# Fitting a minibinder to a Rho-GAP domain-containing protein

A proline in a surface loop marks this site, with an acidic patch to one side and hydrophobic side chains to the other. The target is a Rho-GAP domain-containing protein, possibly just one domain of it, and the binder is a helical minibinder of 74 residues. Every structure and outcome here reflects a computer's prediction of the interface rather than a laboratory measurement.

Target sequence: MNGIVKVFMPRAAYEDSLMHITFTDDAPVFDGSSLTVRFNACVDGEPVACEISAEALEDHFGADSPLEDVLISAFERGRARIRSVCAEALDQNGGESVILHSGLFRVEGMESDRRLKT

Starting binder: EPLSKEEKELEKEVLKKLKKIEKELKKYGLENEKPYKRVKAYRDHYGPAAYKVIYARIETLKEKVKKEIEKKKQ

Backbone model:
């Protein structure tokens, strides 16, 4: 028994580079029936459909209303952070498609900051 | 295709629950708080298309309303 046999699963969590995740610059698409904005990631060279909820865009990316144009603009302004959170979610979901809800963008360290409102 | 019977029932249920929440929020001056304001905007802009999404979020909205009301009571 080599003493690390199953521990490598936790060590594999440190090796995000095993799954190569990038994002395309394709135009995002609003879906009014699910109230999400759809975009594509690229996981190990394969396109993977992803979504972010309108609620997340309103809560964390400055969308002032649920109108399509406003949500798309918020997405474009927030691409970098959306991509970062999406990559983490894809990794935790085995590279399969994800829907990014508002809760995924909560800042845990900011919970102690009482200036935040609901 | 017209809405199914279940979809019409969902619409009625959502609208009824939202009215009750709005009444409760008005009692405490909270009807303009972001969680409810968002759901109202979804209803106003997307109507029936938004009701499935609103229904899925209704329990979370009720919990947020409870928390805000409890804050007011201190």
């Amino acid at each position: 028994m080599n003493g690390i046999v199953k521990v490598f699963m936790p060590r594999a969590a440190y090796e995000d580079s095993l799954m190569h995740i990038t994002f395309t610059d394709d135009a995002p698409v609003f879906d009014g029936s699910s109230l999400t904005v759809r975009f594509n990631a690229c996981v190990d060279g394969e396109p993977v459909a992803c979504e972010i909820s309108a609620e997340a865009l309103e809560d964390h990316f400055g969308a002032d209303s649920p109108l399509e144009d406003v949500l798309i603009s918020a997405f474009e302004r927030g691409r970098a952070r959306i991509r970062s959170v999406c990559a983490e979610a894809l990794d935790q979901n085995g590279g399969e498609s994800v829907i990014l809800h508002s809760g995924l963008f909560r800042v845990e360290g900011m919970e102690s900051d009482r200036r935040l409102k609901t | 295709e017209p809405l199914s019977k279940e979809e019409k029932e969902l619409e009625k249920e959502v609208l009824k629950k939202l009215k009750k929440i709005e009444k409760e929020l008005k009692k405490y001056g909270l009807e303009n708080e972001k969680p409810y304001k968002r759901v109202k905007a979804y209803r106003d802009h997307y109507g029936p298309a938004a009701y499935k999404v609103i229904y899925a979020r209704i329990e979370t909205l009720k919990e947020k309303v409870k928390k805000e009301i409890e804050k007011k009571k201190q």

The proline is target Pro66. The acidic patch comprises target Glu55, Glu58 and Asp59, and the hydrophobic residues are target Phe30, Leu35 and Leu67. The binder meets them with helix 2, helix 3 and the loop between.

Each step mutates the running best, initially the starting binder, and is compared with it. Residues belong to the binder unless marked as the target's.

## The facing helices and their connecting loop

Step 1. In helix 3, Ala49 grazes target Ser33, and Ala56 has no lasting contact with the target. If your budget covers only variants predicted to bind better, does A49P+A56E qualify?

Result: It qualifies; predicted binding goes up, and both mutations are carried forward. Pro49 rests against target Ser33, while Glu56 stays clear of the target. Proline often suits the start of a helix and may steady this one, though either mutation could be responsible.

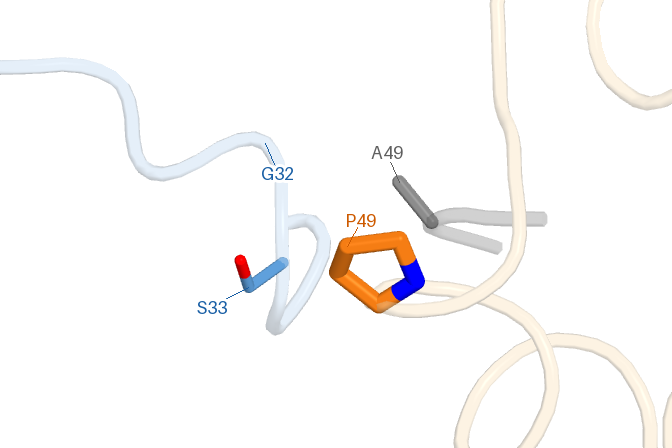
A49P beside target Gly32 and Ser33, with the old side chain gray, the new one orange and target residues blue. In every panel, a dashed line is a polar contact in that particular model; the text goes by what most predictions agree on, which may be fewer bonds.

Step 2. Ala41 in helix 2 lies against target Pro66 and Leu67, and Thr60 in helix 3 brushes target Glu55. What is the expected affinity change for A41Y+T60Y?

Result: A large decrease. The binder can no longer be placed reliably on the target. A tyrosine ring may not fit where alanine sat so close to the target loop, but added bulk at position 60 could also matter.

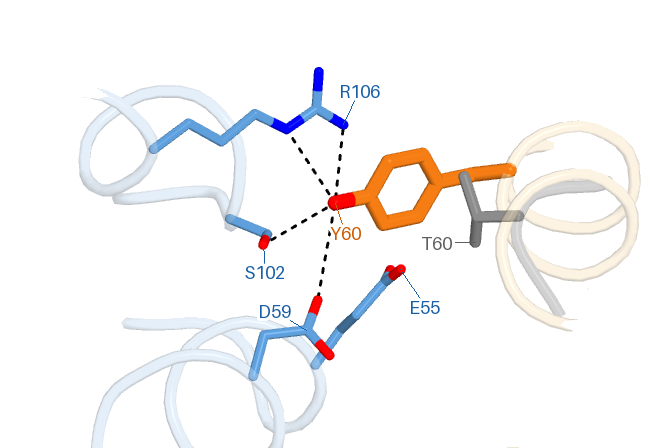
T60Y with target Glu55, Asp59, Ser102 and Arg106.

Step 3. Lys34 in helix 2 hydrogen-bonds to the backbone of target Glu58 and Ala63 and lies against target Glu58 and Asp64. Ala50 in helix 3 skims target Gly32, Ser33 and Leu35. What is your verdict on K34Y+A50Q: a help, a hindrance, or neither for predicted binding?

Result: A major hindrance, with no dependable bound arrangement. Tyrosine lacks the positive, flexible tip that suits backbone carbonyls in acidic surroundings, and glutamine may crowd the nearby target loop.

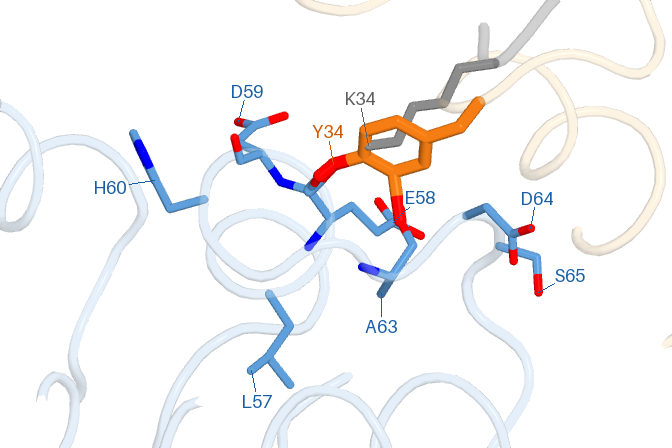
K34Y near target Glu58, Asp59, Ala63 and Asp64.

Step 4. Arg38 in helix 2 forms salt bridges with target Glu55, Glu58 and Asp59 and touches target Pro66. Tyr46, in the connecting loop, nestles against target Phe30, Gly32 and Leu35 and hydrogen-bonds to the backbone of target Pro66. Would you expect R38P+Y46M to help this binder engage the target?

Result: No, it should hinder engagement severely, and no convincing complex emerges. Proline removes the charge and probably distorts helix 2, while methionine offers neither ring nor hydroxyl.

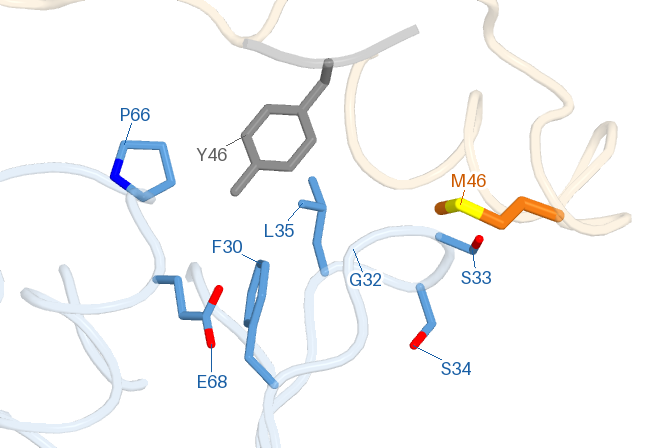
Y46M laid onto the earlier design's pose, near target Phe30, Gly32, Leu35 and Pro66.

Step 5. Ala41 touches target Pro66 and Leu67, while Tyr46 spans target Phe30, Gly32, Leu35 and the Pro66 backbone. With funds only for predicted improvements, does A41Y+Y46M qualify?

Result: It doesn't; predicted binding falls sharply, and the binder's placement is uncertain. Crowding at position 41 and loss of the ring at 46 are both plausible causes, since each mutation has fared badly with another partner too.

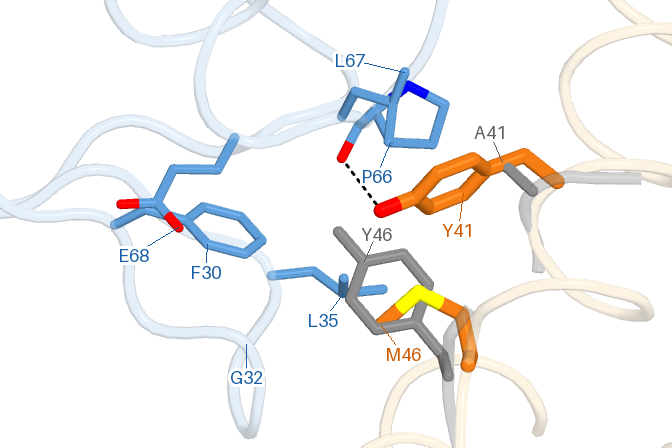
A41Y+Y46M with target Phe30, Leu35, Pro66 and Leu67.

## Around the acidic patch and along helix 3

Step 6. Lys34 bonds to the backbone of target Glu58 and Ala63, and Arg57 in helix 3 leans on target Glu55. What affinity change is expected for K34N+R57I?

Result: A steep decrease, with no trustworthy binding geometry. Asparagine may be too short to reach lysine's partners, and the pair removes positive charge opposite an acidic surface.

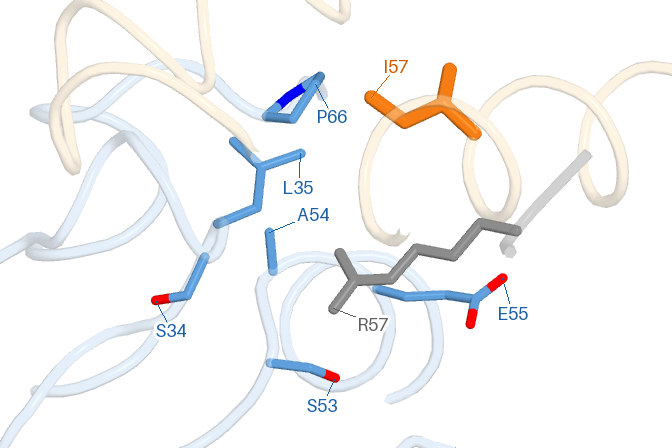
R57I superimposed on the earlier design's pose, near target Ser34, Leu35 and Glu55.

Step 7. Glu59 in helix 3 makes no sustained contact with the target. Is E59P a help, a hindrance, or neither for predicted binding?

Result: A help, and Pro59 joins the running best. It makes no sustained contact either, so the contacts do not explain the gain. Proline usually disrupts the middle of a helix, which makes this a poor basis for a general rule.

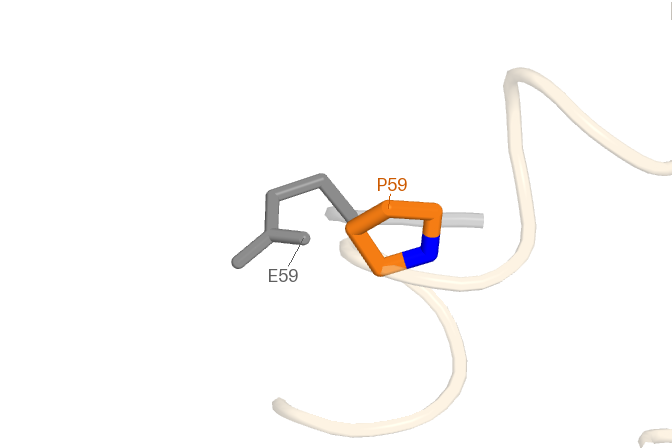
E59P, with no target residue close enough to be drawn.

Step 8. Lys37 in helix 2 forms a salt bridge with target Asp64, and Arg57 rests on target Glu55. Would you expect K37D+R57F to help the binder engage?

Result: No, it should be a serious obstacle, and the prediction settles on no reliable complex. Aspartate would probably repel target Asp64, while phenylalanine would put a bulky nonpolar ring beside target Glu55.

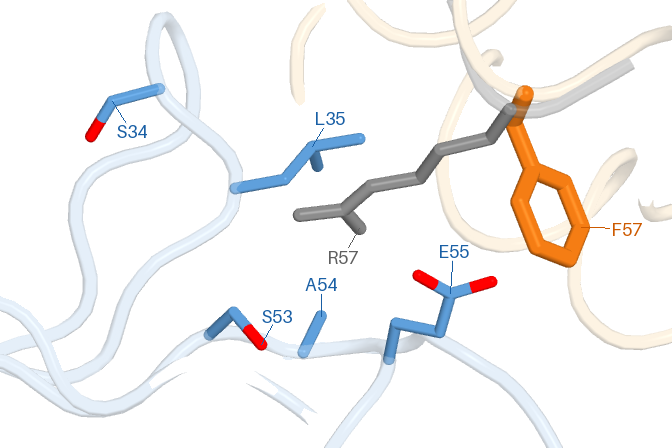
R57F overlaid on the earlier design's pose, near target Leu35, Ser53 and Glu55.

Step 9. Pro59 and Val65, both in helix 3, have no regular partner on the target. Does P59E+V65A earn a place in a budget reserved for better predicted binders?

Result: It doesn't; predicted binding drops a long way. Neither new residue engages the target, but contacts shift elsewhere. Tyr46 gains packing against target Pro66, and Ala50 against target Leu35, while Lys34 loses its bond to target Ala63 and Lys37 its salt bridge with target Asp64. Undoing step 7 probably accounts for some of the loss, and the smaller Ala65 may loosen the binder's own fold.

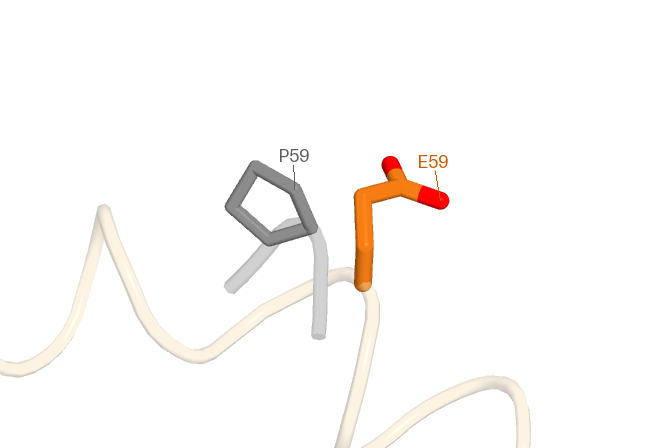
P59E, with no target residue near enough to show.

Step 10. Arg57 lies against target Glu55, and Val65 is away from the interface. What is the expected affinity change for R57V+V65A?

Result: A large decrease. Val57 only grazes target Glu55, and Ala65 remains out of contact. Valine is a poor partner for a carboxylate, but V65A also appears in the previous loss and may share the blame.

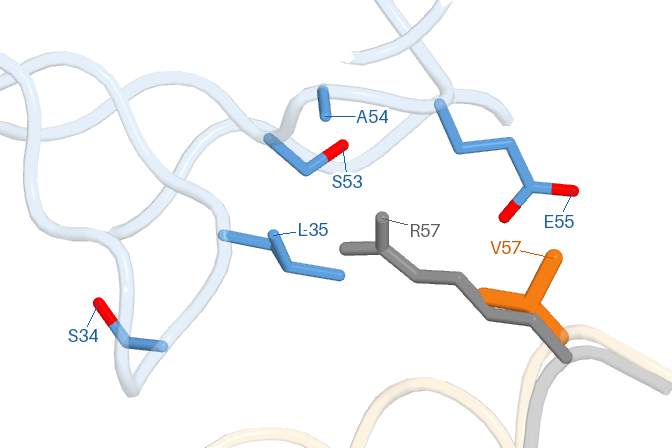
R57V with target Ser34, Leu35, Ser53, Ala54 and Glu55.

## Helix 2, the loop and their surroundings

Step 11. Neither Arg43 in helix 2 nor Tyr55 in helix 3 keeps any contact with the target. What is your verdict on R43K+Y55L for predicted binding: help, hindrance, or neither?

Result: A help, and both mutations enter the running best. Lys43 and Leu55 also stay off the target, so the contacts offer no explanation. An effect on the binder's own packing is possible.

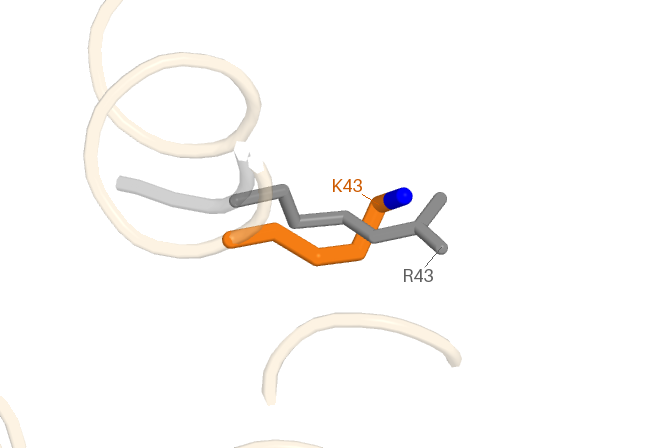
R43K, with no target residue within drawing range.

Step 12. Arg38 pairs with target Glu55, Glu58 and Asp59 and touches target Pro66. Tyr46 sits against target Phe30 and Leu35 and bonds to the target Pro66 backbone. Would you expect R38P+Y46I to improve engagement?

Result: No, it should hinder engagement greatly, leaving no credible bound position. As in step 4, proline gives up the salt bridges and may bend the helix. Isoleucine is hydrophobic but lacks tyrosine's reach and hydroxyl.

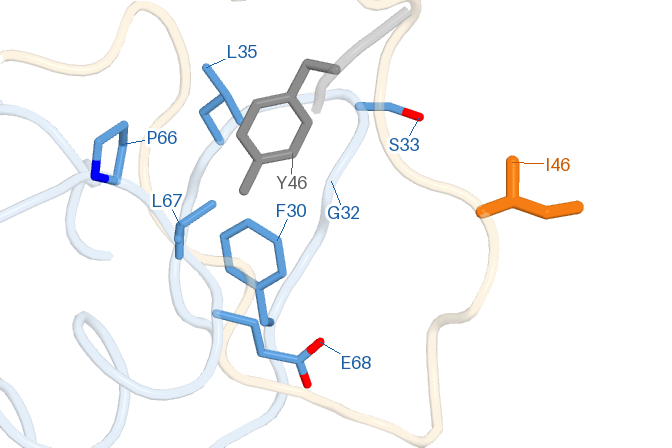
Y46I laid onto the earlier design's pose, near target Phe30, Leu35 and Pro66.

Step 13. Lys34 bonds to the backbone of target Glu58 and Ala63 and touches target Asp64, while Arg57 meets target Glu55. If only predicted gains are affordable, does K34R+R57N qualify?

Result: It doesn't; predicted binding is about flat, and the running best stands. Arg34 keeps the bond to target Glu58, loses that to target Ala63, touches target Gly62 and forms a salt bridge with target Asp64. Asn57 scarcely reaches target Glu55, but Thr60 now settles against it. The gains and losses may roughly cancel.

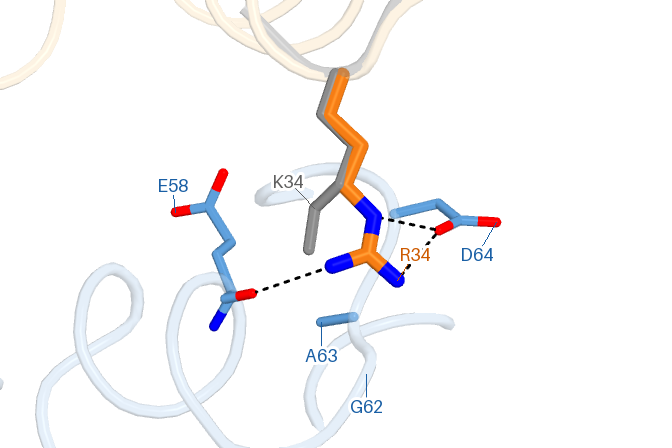
K34R with target Glu58, Gly62, Ala63 and Asp64.

Step 14. Lys34 and Tyr46 both hydrogen-bond to the target backbone, the former at Glu58 and Ala63 and the latter at Pro66. What is the expected affinity change for K34M+Y46F?

Result: A large decrease. Met34 still touches target Asp64, and Phe46 lies against target Phe30, Leu35 and Pro66, but the hydrogen bonds vanish and Arg38 slips off target Pro66. Because both replacements roughly preserve shape, the missing polar groups probably matter, though their shares cannot be separated.

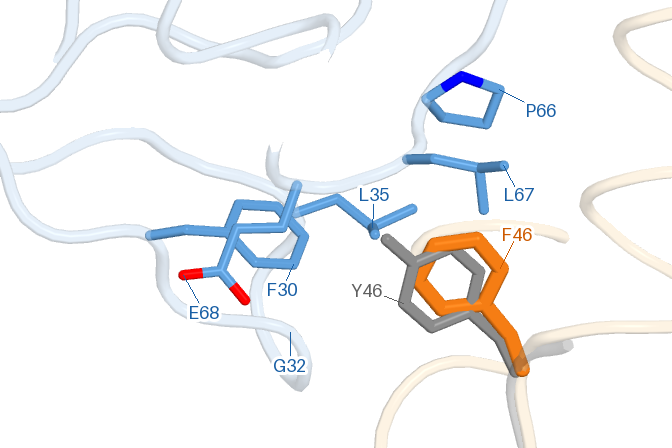
Y46F near target Phe30, Leu35, Pro66 and Leu67.

## Opposite the target's carboxylates

Step 15. Lys34 holds the backbone of target Glu58 and Ala63, and Lys37 pairs with target Asp64. Would you call K34E+K37E a help, a hindrance, or neither for predicted binding?

Result: A severe hindrance. Glu34 touches target Asp64 and brings its negative charge close to target Glu58. Glu37 merely brushes target Asp64, Ser65 and Pro66, and Arg38 loses its salt bridge with target Glu55. Repulsion from the acidic surface is the likely cause.

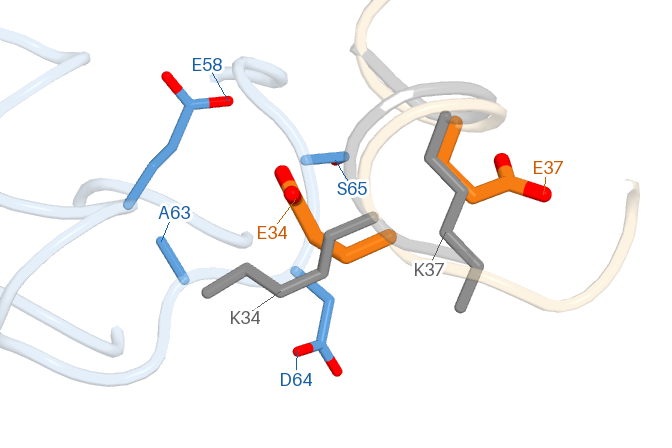
K34E+K37E with target Glu58, Ala63, Asp64 and Ser65.

Step 16. Lys34 reaches target Glu58, Ala63 and Asp64, and Arg57 leans on target Glu55. Would you expect K34N+R57Q to help the binder engage the target?

Result: No, it should hinder engagement badly, and the binder has no dependable placement. Polar glutamine fares much as isoleucine does in step 6, which casts suspicion on the shared K34N without isolating it.

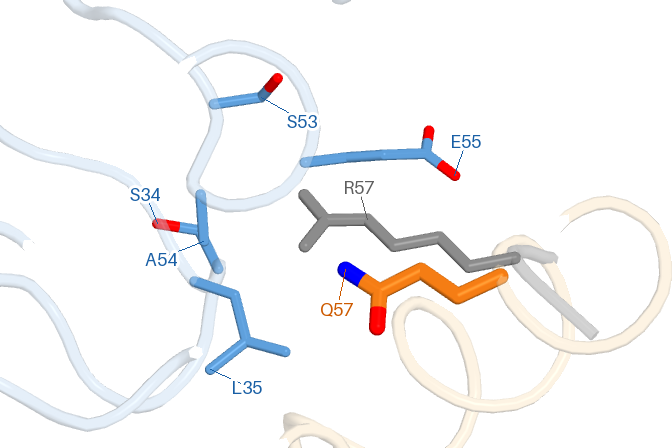
R57Q superimposed on the earlier design's pose, near target Ser53, Ala54 and Glu55.

Step 17. Arg38 bridges to target Glu55, Glu58 and Asp59 beside target Pro66, and Pro49 rests on target Ser33. On a budget limited to predicted improvements, does R38M+P49N qualify?

Result: It doesn't; predicted binding goes far down. Met38 still touches target Pro66, and Asn49 still touches target Ser33, but the salt bridges are gone. Lost charge is the likeliest reason, although losing proline's rigidity may contribute.

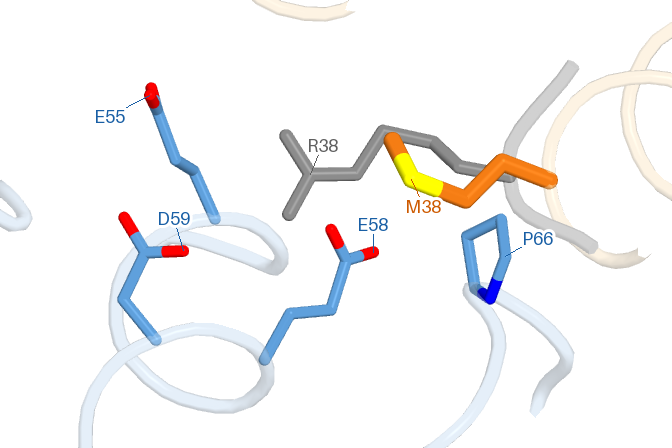
R38M with target Glu55, Glu58, Asp59 and Pro66.

Step 18. Arg57 lies against target Glu55, which Thr60 only skims. What is the expected affinity change for R57N+T60S?

Result: An increase, and both mutations are kept. Asn57 makes only light contact with target Glu55, while Ser60 hydrogen-bonds to it. That bond is a plausible source of the gain, since R57N brings no improvement alongside K34R, but T60S is untested alone.

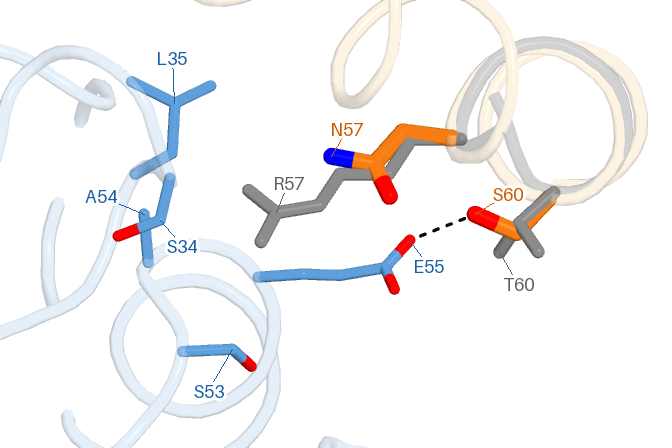
R57N+T60S with target Ser34, Leu35, Ser53, Ala54 and Glu55.

## The whole interface

The best design overall carries R43K+A49P+Y55L+A56E+R57N+E59P+T60S. It is predicted to bind far better than the starting binder, with a confidently modelled interface.

Final binder: EPLSKEEKELEKEVLKKLKKIEKELKKYGLENEKPYKRVKAYKDHYGPPAYKVILENIPSLKEKVKKEIEKKKQ

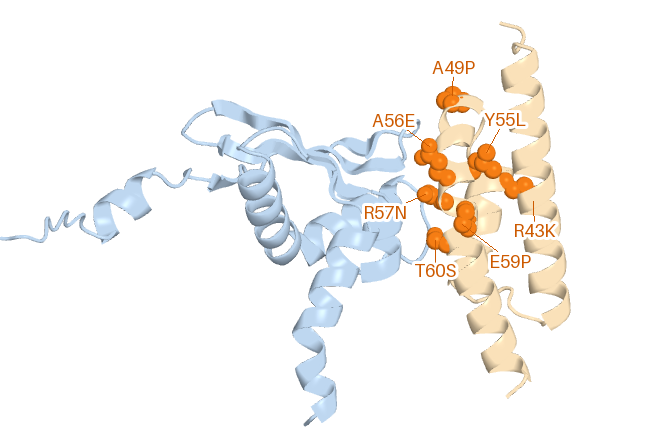
The final complex, with the target pale blue, the binder pale orange and side chains that differ from the start shown as orange spheres.

## What this target wants

The predictions favor positive side chains along helix 2. Arg38 pairs with target Glu55, Glu58 and Asp59, Lys37 pairs with target Asp64, and Lys34 bonds to the nearby target backbone. Arginine also appears tolerable at position 34.

Around target Pro66 and Leu67, the favored design keeps a small Ala41 alongside Tyr42 and His45. Tyr46 supplies both a ring for target Phe30 and Leu35 and a hydroxyl for the target Pro66 backbone, while Val53 covers target Ser34 and Leu35.

Near target Glu55, the predictions favor the small polar pair Asn57 and Ser60. Lys64 forms a salt bridge with target Asp59, though it also sits near the like charge of target Arg106. Positions away from the target matter too, with Pro59 and the Lys43 and Leu55 pair favored for reasons the contacts do not reveal.

Most of the warnings come from paired mutations, so individual blame is tentative. The predictions disfavor acidic residues at 34 and 37, uncharged ones at 34 or 38, bulk at 41, replacing Tyr46, hydrophobic residues at 57, and trimming Val65 to alanine.